# Paenibacillus ArsR/SmtB-family factor: minibinder mutation notes

The target is an ArsR/SmtB family transcription factor from Paenibacillus, possibly only one domain of it. Proteins of this family typically bind DNA, and many respond to metal ions. All structures and outcomes here were computed; nothing was measured in a laboratory.

Target sequence: MRTLFHPKIEDIQLTMVFHALSDPTRLDMVRGMLLDPLFNCSARYPNIPKSTRSHHLRILRESGLVLVEPVGTSQSVSIRREELDSRFPGLLDTITNTINPI

The binder is a 73-residue minibinder. Each candidate changed the best design so far, called the reference.

Starting binder sequence: MSKEEIEKEIEFAAIMKALLKKLLNIYDKLYKEGKITDEFYKDISSFLKKNIEKLSFKEQAKKLKEGSEEMDK

The predicted pose of the binder on its target:
């Protein structure tokens, strides 16, 4: 809890990835990160409380989908694209191409 | 739960099911082309099929709940 956990690519579990994607907001966040290189969580979800956005990002990070890095006093969020394309070919492309109800 | 909330949950389950079915098709193709191992294909296809079935059941259960709620009005 004191440091940000990111699973090693070989330890990423499909059940954790599926759970992380099984929320409309989290699926939309992942699609947003894949489609927009300037993705900013607070700008995209101004009506979602910061604590709720942080909760969603933690689930995505712990699943292995998202890399969270400190940048000054803020955080950078991005998809672990190269690692995920290697371990789960087609996963990220399928997410990008799936219609999100949000 | 309101009718609108139930309808959104049914729609989202359908989206997730479509995602898993597309993935299953991708992995079936990669397996036939010899691009993934037997073990990876067995594990991932089993996982996908199981969760497609769960989502189908969840959709049907929510549709029954939505219908019952309408009849009560």
């Amino acid at each position: 809890m004191r440091t940000l956990f990111h699973p090693k690519i070989e330890d990423i579990q499909l059940t954790m990835v599926f759970h992380a994607l099984s929320d409309p907001t989290r699926l939309d966040m992942v699609r947003g990160m894949l489609l927009d290189p300037l993705f900013n969580c607070s700008a995209r979800y101004p009506n979602i409380p910061k604590s709720t956005r942080s909760h969603h990002l933690r689930i995505l990070r712990e699943s292995g989908l998202v890399l969270v890095e400190p940048v000054g006093t803020s955080q950078s969020v991005s998809i672990r694209r190269e690692e995920l394309d290697s371990r789960f070919p087609g996963l990220l492309d399928t997410i990008t191409n799936t219609i999100n109800p949000i | 739960m309101s009718k609108e909330e139930i309808e959104k949950e049914i729609e989202f389950a359908a989206i997730m099911k479509a995602l898993l079915k597309k993935l299953l098709n991708i992995y079936d193709k990669l397996y036939k082309e010899g691009k993934i191992t037997d073990e990876f294909y067995k594990d991932i296809s089993s996982f996908l099929k199981k969760n497609i079935e769960k989502l189908s059941f969840k959709e049907q259960a929510k549709k029954l709940k939505e219908g019952s709620e309408e009849m009560d009005k």

## The site

The target's surface is mostly greasy. One helical stretch supplies L14, T15, F18, L21, S22, P24 and L27, with D23 in a loop. A second region supplies R87, L91, T94 and N97 from helices, and F88, P89, G90 and T98 to P101 from loops. The starting binder covered this surface with two helices. On helix 1, F12, I15, M16, L19, L20, L23, Y27 and L30 made most of the contacts; on helix 2, F40, I44, F47 and N51 did.

## F12Y and L20F

Binder F12 sat against target S22, D23, P24 and L27, while L20 rested on target F18. The first mutation added a hydroxyl to the ring; the second replaced leucine with a larger aromatic.

Following F12Y and L20F, the complex with the target was predicted to be much less stable, so the reference was kept. Y12 gained a hydrogen bond to the backbone of L21 but lost D23, and F20 still met F18. One possible reason is the cost of placing a polar hydroxyl in a greasy pocket, though L20F may share the blame.

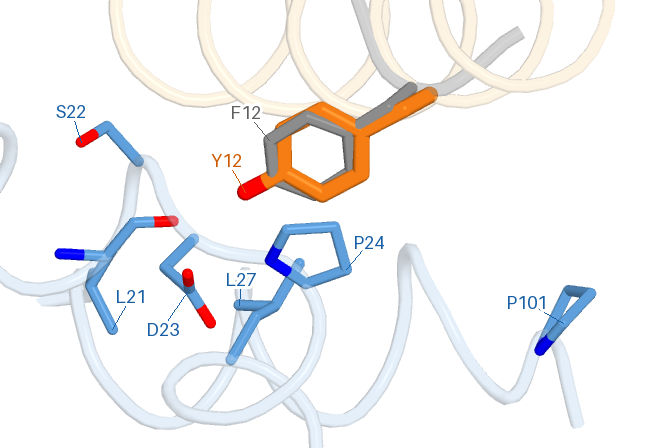
F12Y on the binder (old side chain gray, new one orange), with target residues L21, S22, D23, P24, L27 and P101 in blue. Here and below, any dashes link polar atoms that lie close in one sampled model; some don't hold up in repeat predictions, and the text doesn't count them.

## F12E and I15Q

F12 still filled the S22, D23, P24 and L27 pocket, and I15 lay against target I99 and P101. Both greasy side chains became polar, one of them charged.

Status of F12E with I15Q: predicted affinity fell sharply versus the reference, which stayed in place. The model gave no reliable placement, so the new contacts are unknown. A likely factor is the loss of two greasy side chains, with E12's negative charge also poorly suited to a pocket containing D23.

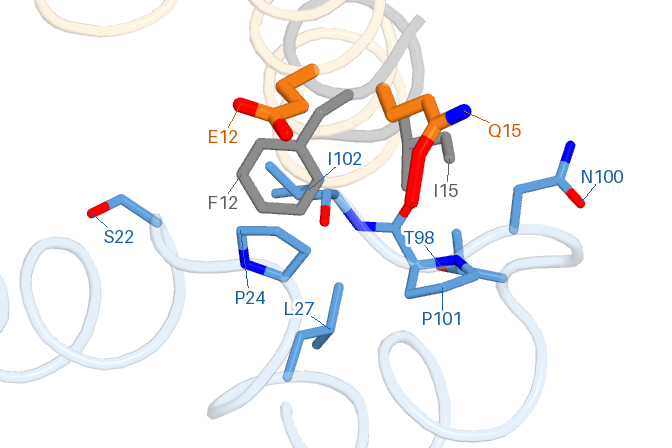
F12E and I15Q on the binder, near target residues S22, P24, L27, T98, N100, P101 and I102.

## L55W and G67A

L55, on helix 2, only grazed target F18. G67 had no steady contact with the target. The mutations brought in a large aromatic at 55 and a methyl group at 67.

In silico, the L55W and G67A variant's affinity improved over the reference, and both mutations were carried forward. W55 settled against S22, and L19 exchanged a contact with T98 for one with F18. The larger surface of tryptophan may have helped; A67 still touched nothing steadily, but its share was not tested separately.

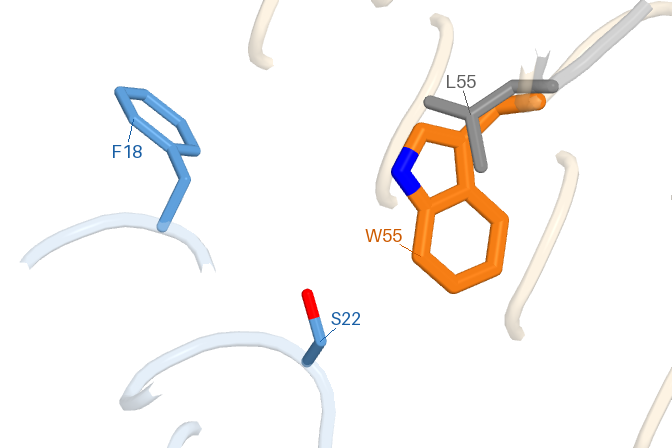
L55W on the binder, near target residues F18 and S22.

## L19I and N51Q

L19 touched target F18, T94 and I95. N51 had no steady contact in this reference. One mutation moved a branch within a greasy side chain; the other lengthened a polar one.

The binding outcome for L19I with N51Q, with the reference as the point of comparison, was a predicted gain, and both mutations were carried forward. I19 touched F18, L27, T94 and T98, Q51 brushed F18, and K22 gained a hydrogen bond to T98. I15 lost its contact with I99. Isoleucine's shape may suit this spot better, although the pair was tested together.

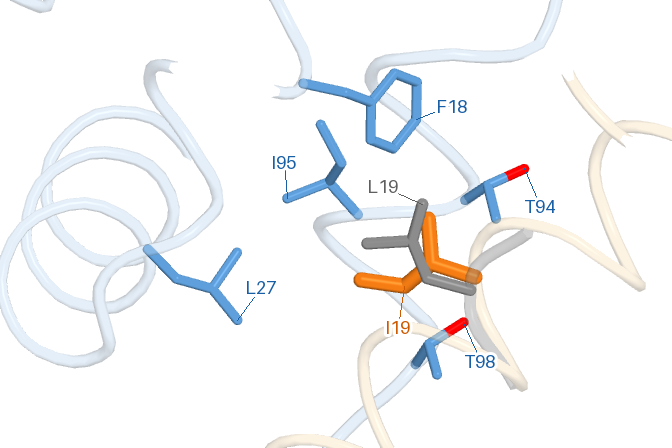
L19I on the binder, near target residues F18, L27, T94, I95 and T98.

## I19L and W55E

This candidate restored leucine at 19, where I19 met F18, L27, T94 and T98. It also replaced W55, which lay against S22, with a charged glutamate.

Following I19L and W55E, the complex with the target was predicted to be less stable, and the reference was retained. L19 regained I95 but lost L27, the K22 hydrogen bond to T98 disappeared, and E55 made no steady contact. The lost contacts at both positions offer a plausible explanation, without separating the two mutations.

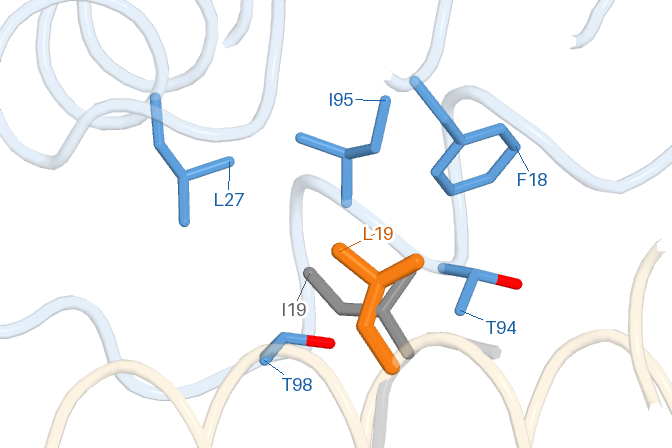
I19L on the binder, near target residues F18, L27, T94, I95 and T98.

## M16F and F47D

M16 leaned on target L21, and F47 covered L14, T15 and F18. The first mutation put a rigid ring at 16; the second put a negative charge at 47.

Status of M16F with F47D: predicted affinity diminished versus the reference, which did not change. F16 reached F18, L21 and S22, and K22, I44 and L48 each gained a contact, but D47 kept only T15 and I19 lost F18. The charge probably fitted poorly beside greasy L14 and F18.

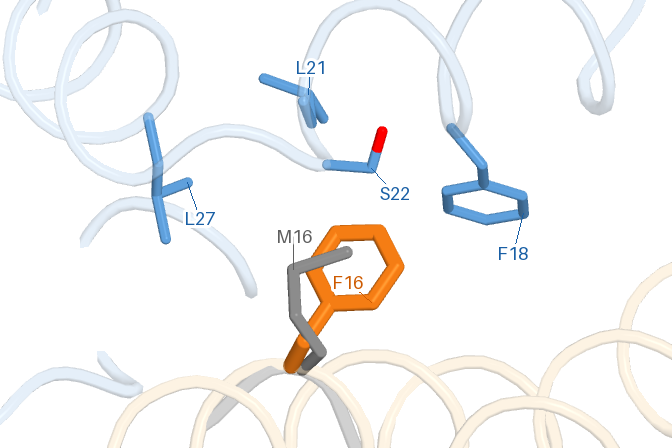
M16F on the binder, near target residues F18, L21, S22 and L27.

## F12E and L30I

F12 occupied its pocket of S22, D23, P24 and L27. L30 rested on target P89. Here F12E was paired with a mild change from one greasy side chain to another.

In silico, the F12E and L30I variant's affinity declined steeply relative to the reference, which remained unchanged. No dependable pose emerged, so contacts cannot explain the result directly. A charged residue in place of the buried ring is the likelier problem, since L30I kept the side chain greasy.

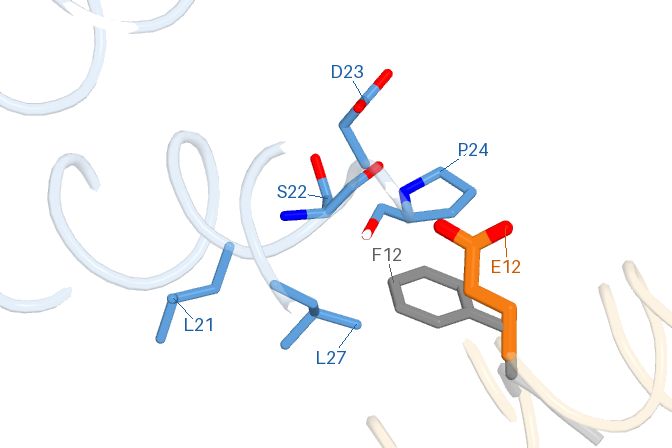
F12E on the binder, near target residues L21, S22, D23, P24 and L27.

## M16Q and L23V

M16 touched L21, and L23 touched target F18 and L91. The mutations made position 16 polar and shortened the side chain at 23.

The binding outcome for M16Q with L23V, compared with the reference, was a predicted loss, so neither mutation was kept. Q16 formed a hydrogen bond to the backbone of L21, and V23 met T94 instead of F18 and L91. Y27 gained contacts with F88, but I19 lost F18. Less greasy contact may be the reason, from either mutation or both.

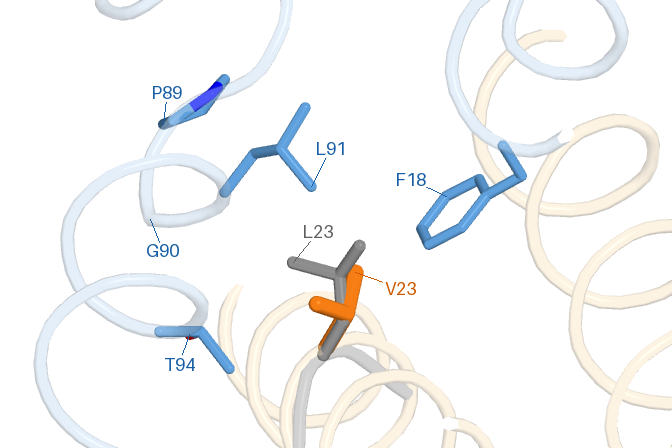
L23V on the binder, near target residues F18, P89, G90, L91 and T94.

## L23M and F47G

L23 again began on F18 and L91, and F47 on L14, T15 and F18. Methionine is flexible and greasy; glycine has no side chain to offer.

Following L23M and F47G, the complex with the target was predicted to be less stable, and the reference stood. M23 kept L91 and gained T94 but lost F18, while G47 had no steady contact. New contacts from I44 to F88 and L48 to L14 evidently did not compensate. Removing the whole side chain at 47 is a plausible cause, but L23M was not isolated.

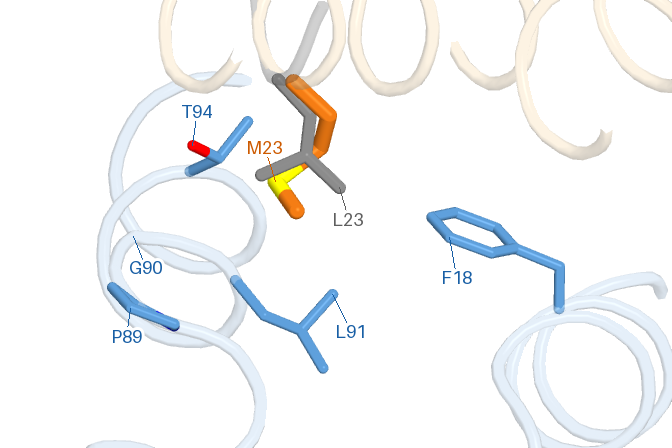
L23M on the binder, near target residues F18, P89, G90, L91 and T94.

## E11D and I19L

E11 only brushed target N100 and P101, while I19 held F18, L27, T94 and T98. The first mutation shortened an acidic side chain; the second changed only the branching of a greasy one.

Status of E11D with I19L: predicted affinity diminished versus the reference, which was kept. D11 lost its light contacts, L19 lost L27 and T94 while gaining I95, and the K22 hydrogen bond to T98 vanished. Leucine's different shape may have disturbed this patch.

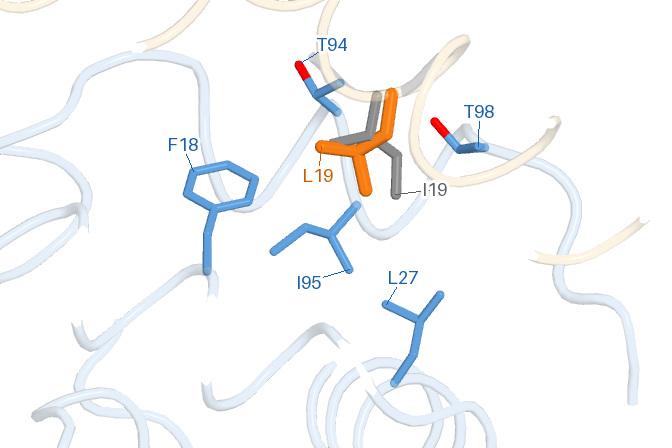
I19L on the binder, near target residues F18, L27, T94, I95 and T98.

## I19S and I44W

I19 spanned F18, L27, T94 and T98, and I44 touched L14. One mutation introduced a small polar side chain, the other a bulky aromatic.

In silico, the I19S and I44W variant's affinity declined greatly relative to the reference, which was unchanged. S19 barely met T94 and T98, whereas W44 still contacted L14. M16 lost L21, and K22 lost its hydrogen bond to T98. Serine was probably too small and polar to replace isoleucine, though W44 may have contributed.

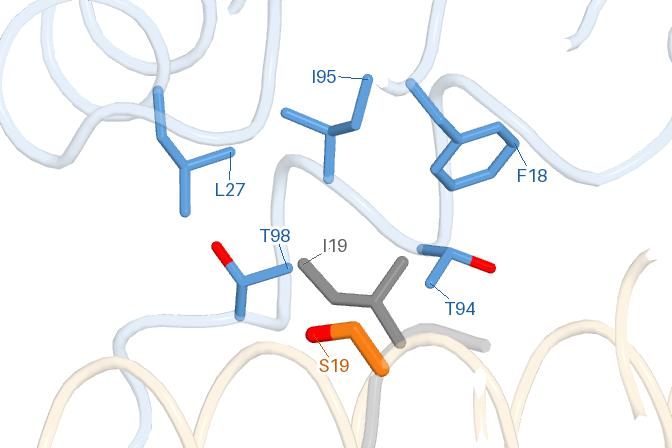
I19S on the binder, near target residues F18, L27, T94, I95 and T98.

## L23I and L30N

L23 sat on F18 and L91, and L30 on P89. The mutations altered the branching at 23 and made position 30 polar.

The binding outcome for L23I with L30N, compared with the reference, was a predicted loss, and neither was adopted. I23 touched L91 and T94 but not F18, and N30 only skimmed P89. Weaker greasy contact at both positions may account for it.

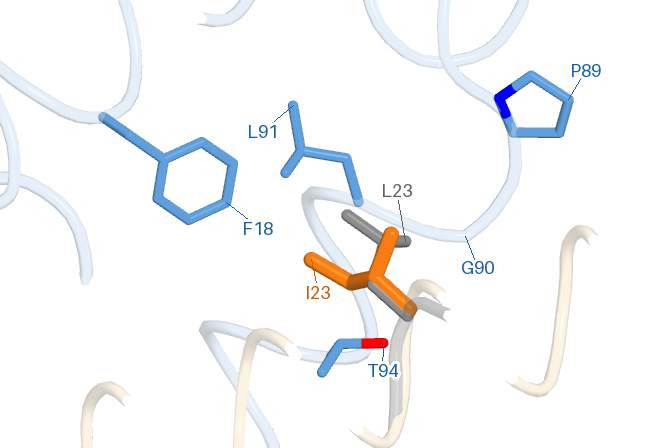
L23I on the binder, near target residues F18, P89, G90, L91 and T94.

## I19T and Y27F

I19 contacted F18, L27, T94 and T98. Y27 lay against P89 and made a hydrogen bond to its backbone. Threonine brought polarity to 19, and phenylalanine removed the hydroxyl at 27.

Following I19T and Y27F, the complex with the target was predicted to be far less stable, so the reference remained. The model settled on no trustworthy pose. Y27F removes the hydroxyl needed for that hydrogen bond, and I19T gives up greasy surface; either could matter.

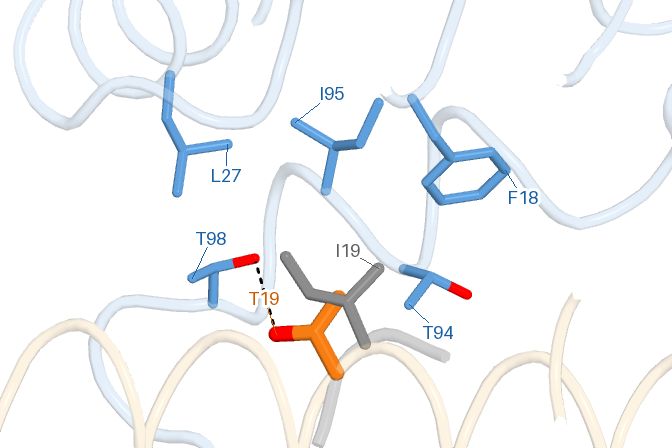
I19T on the binder, near target residues F18, L27, T94, I95 and T98.

## Y27L and F40E

Y27 had the same P89 contact and hydrogen bond, and F40 lightly touched target R87. Both aromatic rings were removed, with a negative charge introduced at 40.

Status of Y27L with F40E: predicted affinity dropped heavily versus the reference, which was retained. The binder shifted on the target. L27 of the binder just reached L14, E40 had no steady contact, I19 lost F18 and T94, and L30 lost P89. Losing the tyrosine's ring and hydroxyl may have loosened this end, but F40E was changed too.

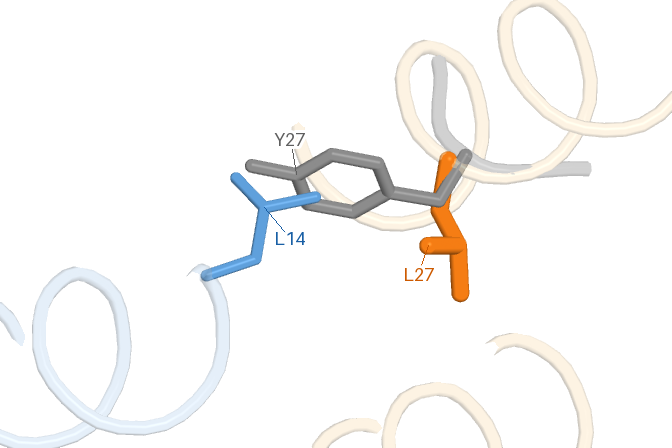
Y27L on the binder, with the old binder laid onto the new pose, near target residue L14.

## I15V and F47M

I15 touched N100 and P101, and F47 covered L14, T15 and F18. Both replacements remained greasy: a shorter side chain at 15 and a flexible one at 47.

In silico, the I15V and F47M variant's affinity was about on par with the reference, which was not replaced. V15 kept N100, M47 kept L14 and T15, and I44 added F88. Retained greasy character may explain the tolerance.

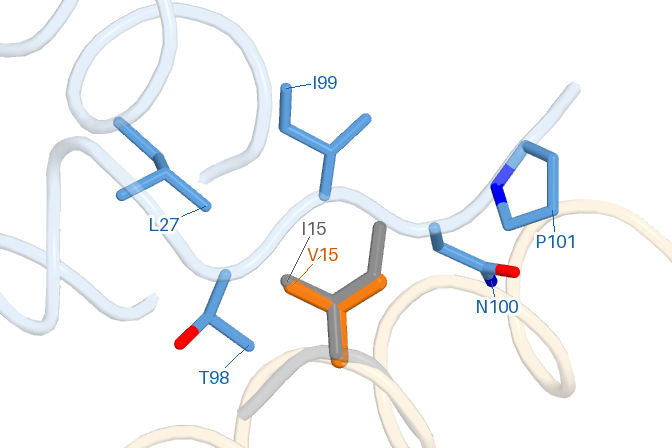
I15V on the binder, near target residues L27, T98, I99, N100 and P101.

## E11F and I15T

E11 grazed N100 and P101, and I15 rested on the same two residues. The pair placed an aromatic at 11 and a more polar side chain at 15.

The binding outcome for E11F with I15T, compared with the reference, was predicted to be roughly a wash, so the reference stayed. F11 now lay firmly on N100 and P101, while T15 made only light contacts with L27, R31, T98 and N100. K22 exchanged its hydrogen bond to T98 for simple packing. Gains at 11 may have offset losses at 15.

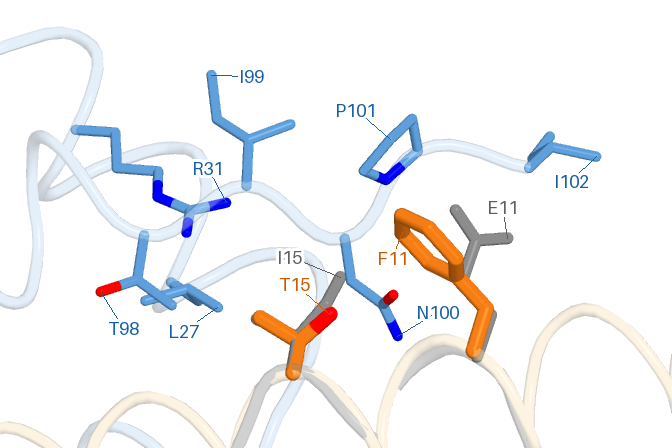
I15T and E11F on the binder, near target residues L27, R31, T98, I99, N100, P101 and I102.

## E11F and M16H

E11 made its light contacts with N100 and P101, and M16 sat on L21. Phenylalanine entered at 11 and the polar ring of histidine at 16.

Following E11F and M16H, the complex with the target was predicted to be much less stable, and neither mutation was kept. F11 found no steady contact, H16 kept L21 and added a hydrogen bond to its backbone, and I19 lost L27. The polar ring may fit this greasy area poorly, but these contacts do not fully explain so large a drop.

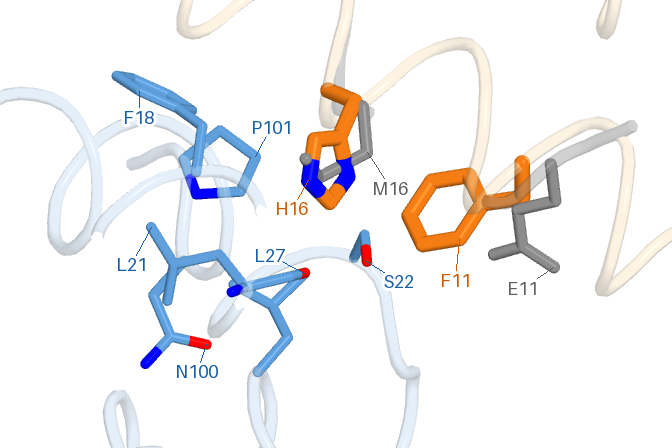
M16H and E11F on the binder, near target residues F18, L21, S22, L27, N100 and P101.

## L20A and F47V

L20 rested on F18, and F47 on L14, T15 and F18. Both mutations trimmed greasy side chains without adding polarity.

Status of L20A with F47V: predicted affinity improved over the reference, and both mutations were carried forward. A20 still touched F18, and V47 kept L14. L23 added T94, I44 added F88 and L48 added L14, while I19 lost L27. Smaller side chains may have let neighbors sit closer, though neither mutation was isolated.

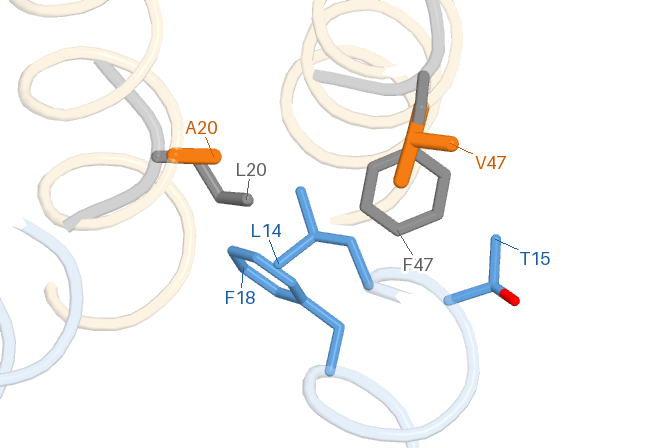
F47V and L20A on the binder, near target residues L14, T15 and F18.

## The final design

This last candidate was the overall best, predicted to be far better than the starting design. It carried L19I, L20A, F47V, N51Q, L55W and G67A.

Final binder sequence: MSKEEIEKEIEFAAIMKAIAKKLLNIYDKLYKEGKITDEFYKDISSVLKKQIEKWSFKEQAKKLKEASEEMDK

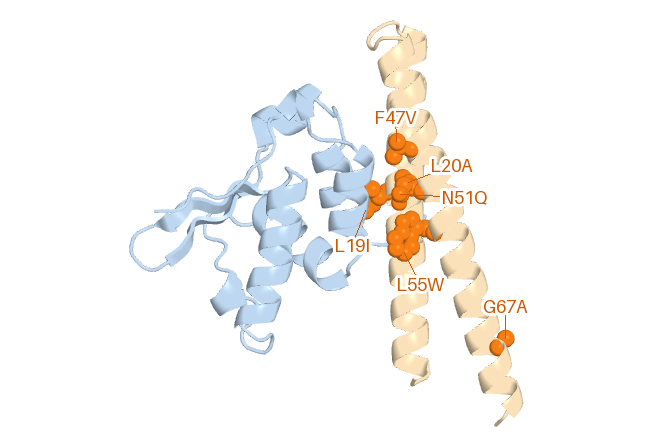
The whole final complex, with the target pale blue, the binder pale orange and the side chains that differ from the start shown as orange spheres.

## What this target wants from a binder

The predictions favor a greasy helix 1 with well-fitted side chains. Position 12 wants phenylalanine against S22, D23, P24 and L27: glutamate accompanied large losses with two different partners, and tyrosine also sat in a losing pair. Position 19 favors isoleucine near F18, T94 and T98; leucine, serine and threonine all appeared in losing pairs. Position 23 favors leucine, since valine, methionine and isoleucine each lost F18, though always alongside another mutation.

M16 and Y27 are also best left alone on this evidence. Phenylalanine, glutamine and histidine at 16 all came in losing pairs, as did phenylalanine and leucine at 27, where tyrosine provides both packing and a hydrogen bond at P89.

Helix 2 should present modest greasy side chains to L14 and F18. At 47, valine was part of a gain and methionine of a neutral pair, while aspartate and glycine accompanied losses. Alanine at 20 and tryptophan at 55, near S22, also belonged to improved pairs.

Position 15 tolerated valine and threonine in neutral pairs, so it seems less demanding. Position 11 remains unclear: phenylalanine there was neutral in one pair and part of a large loss in another. Above all, avoid putting charge or extra polarity into the greasy core of the interface, and do not assume that a larger side chain, or one more hydrogen bond, will improve the fit.